# Mutational analysis of a nanobody designed against a DUF493 protein

The target is a DUF493 domain-containing protein from an unclassified Sulfurospirillum, and the sequence used may represent a single domain. The site comprises β-strands, including the C-terminal one, with an adjacent loop, part of a helix and the N-terminal tail. All structures and binding changes are computational predictions, not measurements.

Target sequence: MAISQELKLDYPCRWQYKAIVESGVDVHSLVVAILDEREFSLRPSKNSAQGKYESHTITVLVHSDDDRKTIFETLKKEEKIKFVL

Starting nanobody: QVQLQESGGGLVQAGGSLRLSCAASGSIFRSNDMGWYRQAPGKEREFVAAISRDGIALYADSVKGRFTISRDNAKNTVYLQMNSLKPEDTAVYYCAVITAGYRGSPYWGQGTQVTVSS

Predicted complex (target, then binder):
Amino acid sequence: MAISQELKLDYPCRWQYKAIVESGVDVHSLVVAILDEREFSLRPSKNSAQGKYESHTITVLVHSDDDRKTIFETLKKEEKIKFVL
Amino acid sequence: QVQLQESGGGLVQAGGSLRLSCAASGSIFRSNDMGWYRQAPGKEREFVAAISRDGIALYADSVKGRFTISRDNAKNTVYLQMNSLKPEDTAVYYCAVITAGYRGSPYWGQGTQVTVSS
């Protein structure tokens, strides 16, 4: 299978996003603003970013494919979040 | 339709080097972050490295300092320079378009085999 575009998950489920920011950015405050009413956890990532960057893991309960993808795109749009996985 | 074409795999002695390439369609390449994943026999596919549209790189700890990801936007190509290769690096390496977060549903290439002999 050269290309796959579909992922099947049993919702709701906990999903992890990796957010890369410059060192010193208050990631917790950014994620609170983005996720507002949602409970989430935030922890340093084991994956290493180059140079002045930090990687953080955001774990959040997601309710559908659309919900999961919307959160990803919202994180990606945040100017202080330089890279999201 | 998204097409990803990996190349550059092969057999190499431990301590050696290989450079993997992945060509993608221009519209998909320029709009997306790109990555490399690998899968060894009997193991789950694992993250190796990713690079943002703006060139910010992220590496798995197991490859940090040995592998370098880069992108050439003019050629719509992402590279993985692999140095100081170990037998543990033996796997099929997949190029990916990162569209749905870590461990999401990225678009995958067909893969290229890397075999590191001792």

Numbering is sequential along each chain, not by antibody convention. Initially, the binder's CDR2 covers target F83 and L85 and the N47–Q50 loop, while CDR3 reaches target W15, K18, R68 and L85. Each design is made from and compared with the reference, the best design so far.

Design 1. If we introduce R103M in CDR3, predicted binding holds steady. Arginine rests against target W15, whereas methionine only grazes W15 and L7, suggesting that this packing contributes little. The starting nanobody remains the reference.

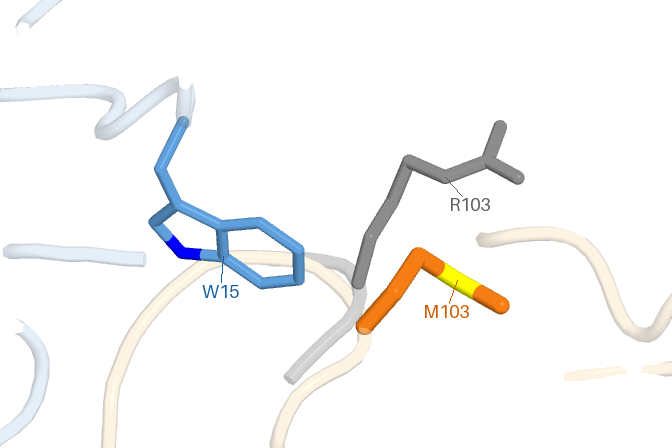
R103M beside target W15, with the old side chain in gray, the new in orange and the target in blue. The close-ups each come from a single predicted structure, whose polar contacts are dashed; a bond that most other predictions lack is treated as absent in the text.

Design 2. When T99G is modeled in CDR3, the complex is essentially unaffected. Threonine and glycine both just brush target F72, so little contact is at stake. The mutation is not retained.

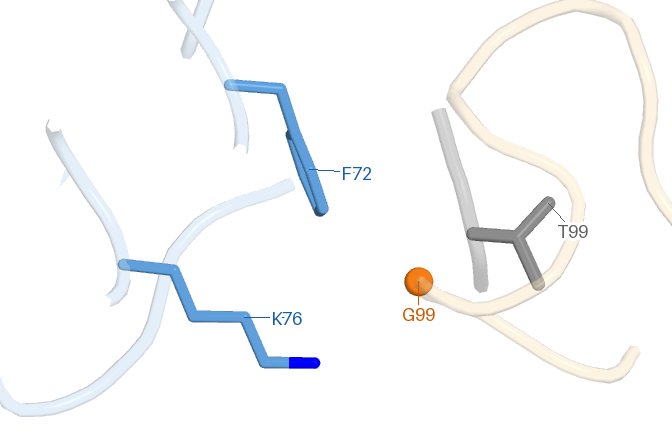
T99G with target F72 and K76.

Design 3. S31H in CDR1 probably makes no difference to binding, according to the prediction. Neither serine nor the larger histidine engages the target consistently, and the reference stands.

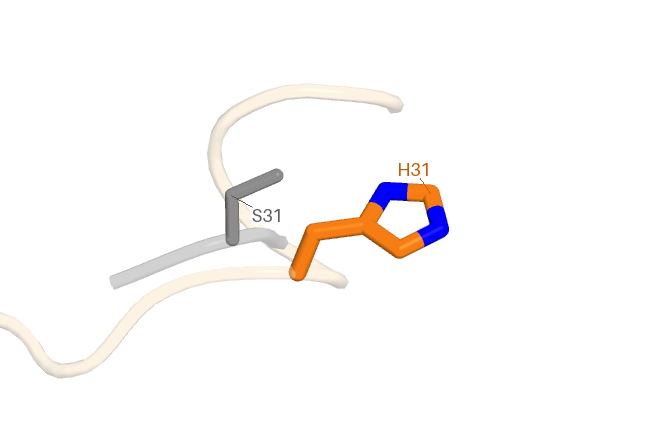
S31H, with no target residue near enough to draw.

Design 4. If we introduce T99A and Y107W in CDR3, computed binding stays level. Alanine, like threonine, skims target F72. Tryptophan packs against target A2 where tyrosine grazed I3 and S4, and binder D61 gains a hydrogen bond to the target S48 backbone. These additions bring no evident benefit, and neither mutation is kept.

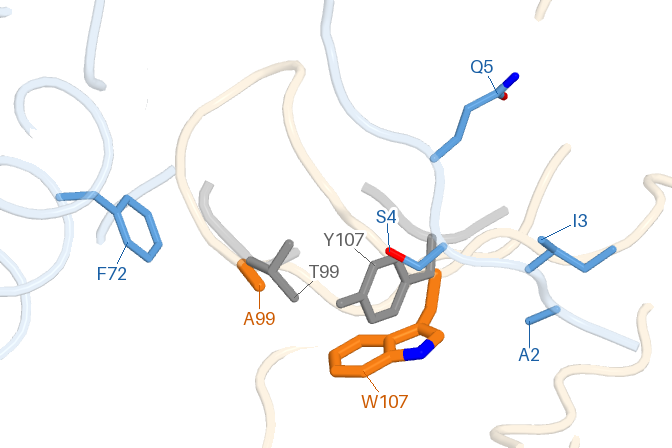
Y107W and T99A with target A2, I3, S4, Q5 and F72.

Design 5. When I51V and S52Y are modeled in CDR2, the complex is strongly destabilized. In the reference, binder S52 lies against target F83, which binder I51 scarcely reaches. The variant cannot be placed reliably and is discarded. Tyrosine may be too large for the serine's space, although the two effects are not separated.

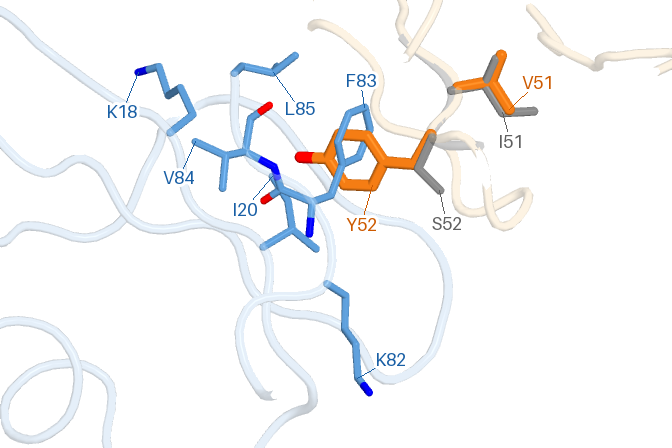
S52Y and I51V with target K18, I20 and K82–L85.

Design 6. S52M in CDR2 with G104V in CDR3 is predicted to impair binding severely. No dependable binding geometry emerges, and the pair is dropped. Binder G104 has no stable contact in the reference, so crowding of target F83 by a larger residue 52 is again plausible. Valine could also restrict the CDR3 backbone.

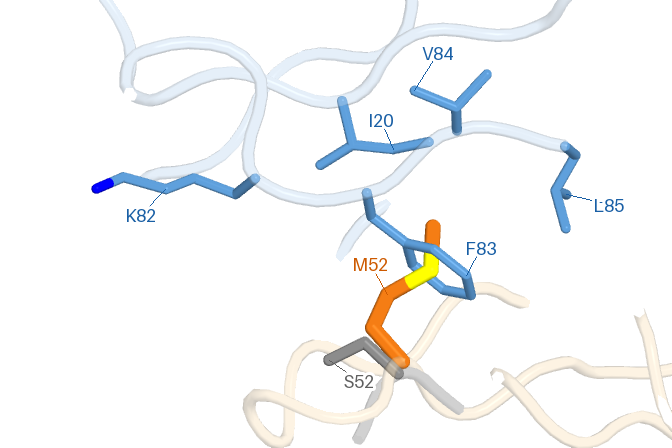
S52M with target I20 and K82–L85.

Design 7. If we introduce I56Q in CDR2 and Y102W in CDR3, predicted binding is about the same. Residue 56 moves from target Y53 and K82 to F83. Tryptophan keeps tyrosine's contact with target K18 and backbone hydrogen bond with L85, losing the L85 packing but adding a backbone bond with Q16. Binder D33 exchanges its contact with target F83 for a salt bridge to K76. Gains and losses may cancel, and the reference is unchanged.

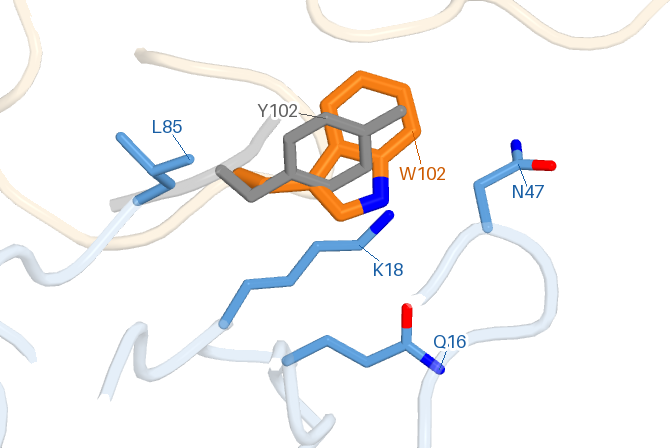
Y102W with target Q16, K18, N47 and L85.

Design 8. When S31T is modeled, the stability of the complex hardly changes. This CDR1 position still has no lasting target contact. Elsewhere, binder F47, L58 and D61 lose interactions with the target's N47–A49 segment at no apparent cost. The mutation is set aside.

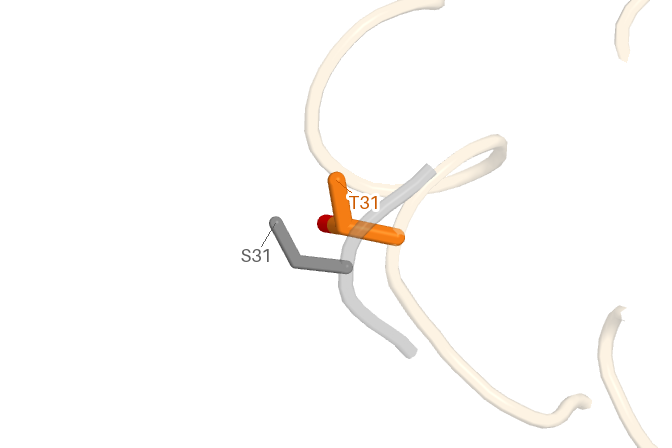
S31T, with no target residue within drawing distance.

Design 9. Combining A100G, R103M and P106D in CDR3 is predicted to improve binding. Where proline only grazed target S4, aspartate pairs its backbone with target Q5, packs against E6, hydrogen-bonds to the L7 backbone and forms a salt bridge with K69. It supplies both a backbone NH and a negative charge that proline lacks. Binder G100 keeps the backbone bond to target R68 and adds one to W15, while binder M103 makes only slight contact. Binder I98 also gains packing with target F72, and binder Y102 a backbone bond with target Q16. Since R103M alone is neutral, the other mutations are likelier contributors, but neither is isolated. All three enter the new reference.

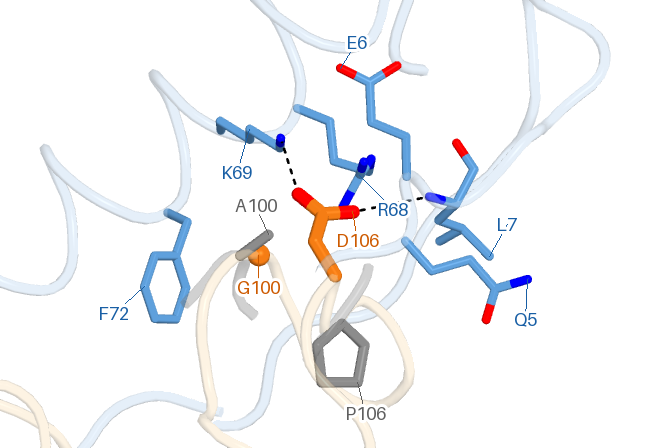
P106D and A100G with target Q5, E6, L7, R68, K69 and F72.

Design 10. If we introduce I51M and L58Y in CDR2 with Y107D in CDR3, modeled binding remains steady. Residue 51 stays marginal to target F83. Tyrosine 58 keeps target I20 and L85 but trades N47–A49 for K18 and S55, and binder Y59 and D61 lose hydrogen bonds to target S48. Aspartate 107 replaces packing against target S4 with a hydrogen bond. The exchanges appear to balance, and none is adopted.

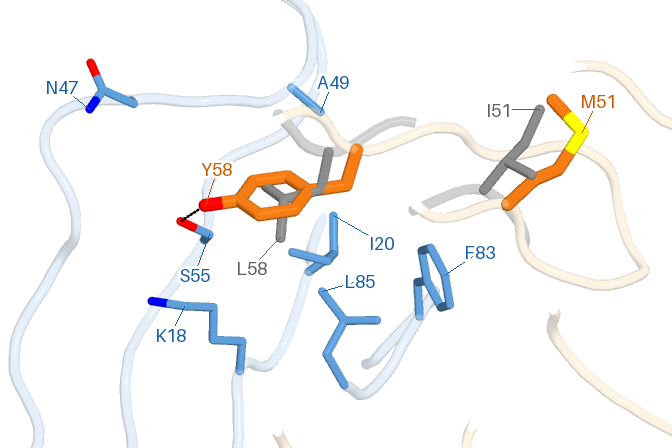
L58Y and I51M with target K18, I20, N47, A49, S55, F83 and L85.

Design 11. When I51Y, I56Y and L58G are modeled in CDR2, the complex is greatly destabilized. In the reference, binder L58 spans target I20, N47–A49 and L85, and binder I56 covers target Y53, K82 and F83. Glycine would remove the leucine's packing, and the tyrosines may add crowding. Without a credible structure for the variant, this remains inference, and the reference is kept.

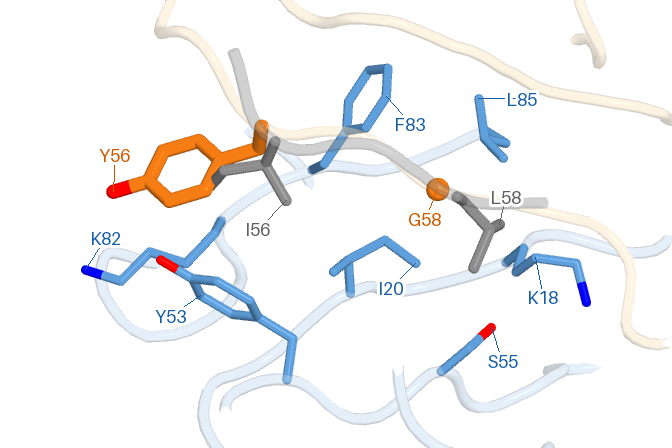
L58G and I56Y with target residues including I20, Y53, K82, F83 and L85.

Design 12. D33W in CDR1 with T99W and Y102H in CDR3 is expected to impair binding sharply. Binder D33 and T99 adjoin target F83 and F72, respectively, where tryptophans may not fit. Histidine may also reproduce poorly the tyrosine's packing against target Q16, K18 and L85. The variant's placement is too uncertain to tell, and it is rejected.

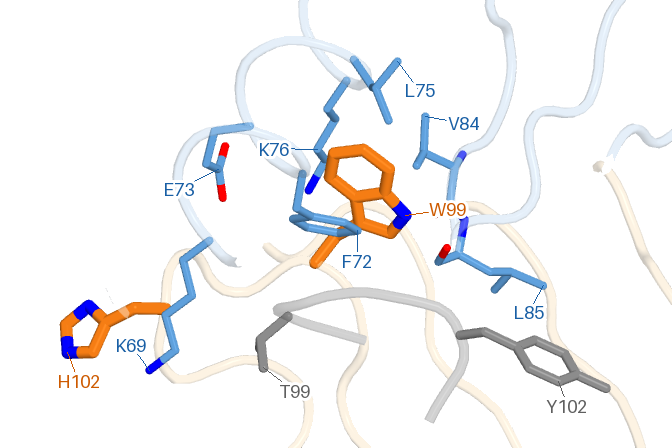
Y102H and T99W with target residues including K69, F72, K76 and L85.

Design 13. If we introduce L58K in CDR2, the prediction is looser binding. Lysine still touches target I20 and L85 and hydrogen-bonds to N47, but its loop packing disappears, as do the bonds from binder Y59 and D61 to target S48. Design 10 tolerates similar losses, so the penalty may instead reflect a positive charge on a hydrophobic patch near target K18. Leucine is retained.

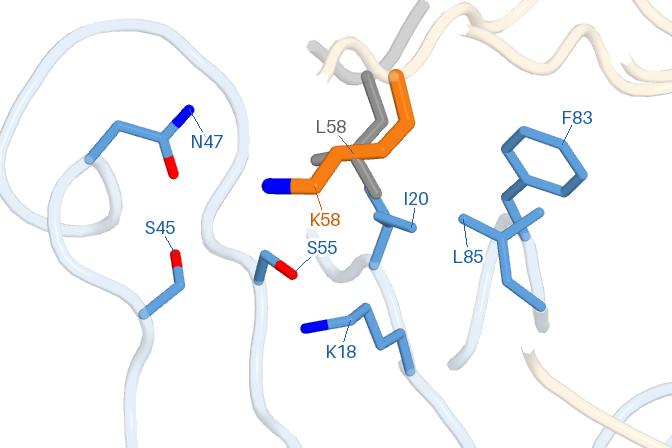
L58K with target residues including K18, I20, N47 and L85.

Design 14. When T99G is modeled in the current reference, the complex is stabilized. Residue 99 still only brushes target F72, and binder Y102 loses its backbone bond with target L85, so the contacts do not explain the gain. The same mutation is neutral in design 2, suggesting that glycine's flexibility helps in the CDR3 altered by design 9. This design becomes the reference.

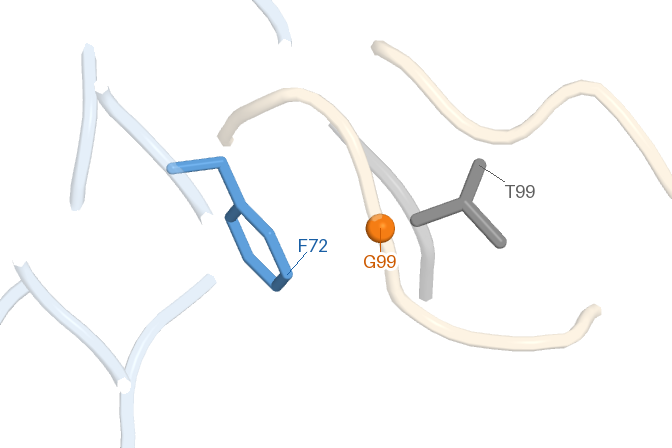
T99G with target F72.

Design 15. G55D in CDR2 with Y102I in CDR3 is predicted to improve binding. Isoleucine preserves the backbone bond with target Q16 and the packing against K18 and L85, giving up tyrosine's Q16 packing and N47 hydrogen bond. Its β-branched shape may suit strand-like pairing. Residue 55 loses a faint contact with target Q50, binder L58 gains target K18, and binder R53 approaches the like-charged target K76. The gain cannot be assigned to either mutation, and both are carried forward.

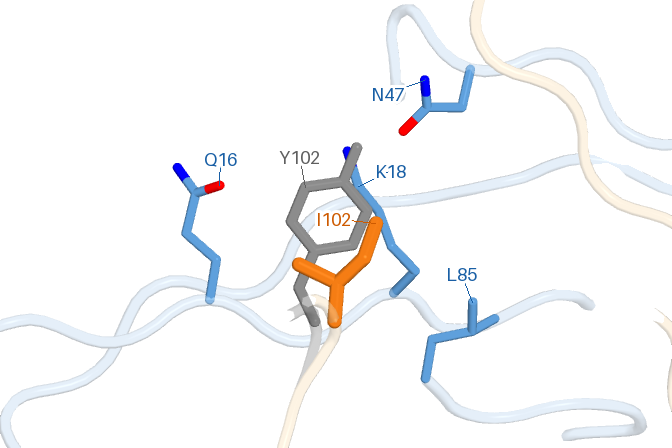
Y102I with target Q16, K18, N47 and L85.

Design 16. If we introduce S52M in CDR2 with G99Y and G100W in CDR3, computed binding is far looser. The mutations put bulk beside target F83 and F72 and replace the glycine whose backbone bonds to target W15 and R68. Crowding or lost flexibility could be responsible, but no trustworthy arrangement is obtained. The reference stands.

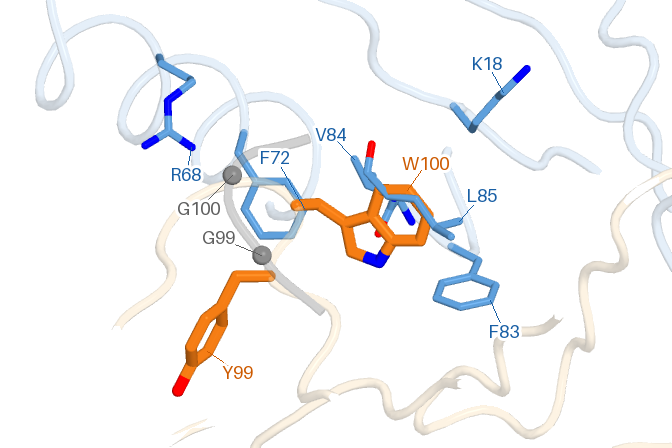
G100W and G99Y with target K18, R68, F72 and F83–L85.

The best overall is design 15, which carries G55D, T99G, A100G, Y102I, R103M and P106D. It is predicted to bind far better than the starting nanobody, with moderate confidence in the modeled interface.

Final sequence: QVQLQESGGGLVQAGGSLRLSCAASGSIFRSNDMGWYRQAPGKEREFVAAISRDDIALYADSVKGRFTISRDNAKNTVYLQMNSLKPEDTAVYYCAVIGGGIMGSDYWGQGTQVTVSS

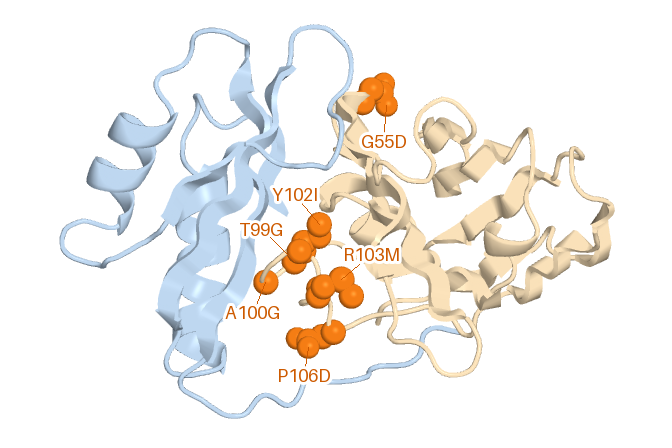
The final complex, with the target in pale blue, the binder in pale orange and side chains that differ from the start as orange spheres.

The predictions favor a binder that covers the target's hydrophobic I20, F72, F83 and L85 with nonpolar side chains, here F47, A50, I56, L58, I98 and I102. Backbone hydrogen bonds surround this patch, joining binder Y59, I102, D106 and W108 to target S48, Q16, Q5 and I3, respectively. The preferred CDR3 combines glycines at 99 and 100 with a hydrophobic residue at 102 and an aspartate at 106 that engages both the target's tail and its K69. Substitutions tried at binder positions 31 and 107 offer little. The predictions disfavor lysine at binder position 58 and, on the evidence of combined mutations only, glycine at 58 and bulky side chains at 52, 99 and 100.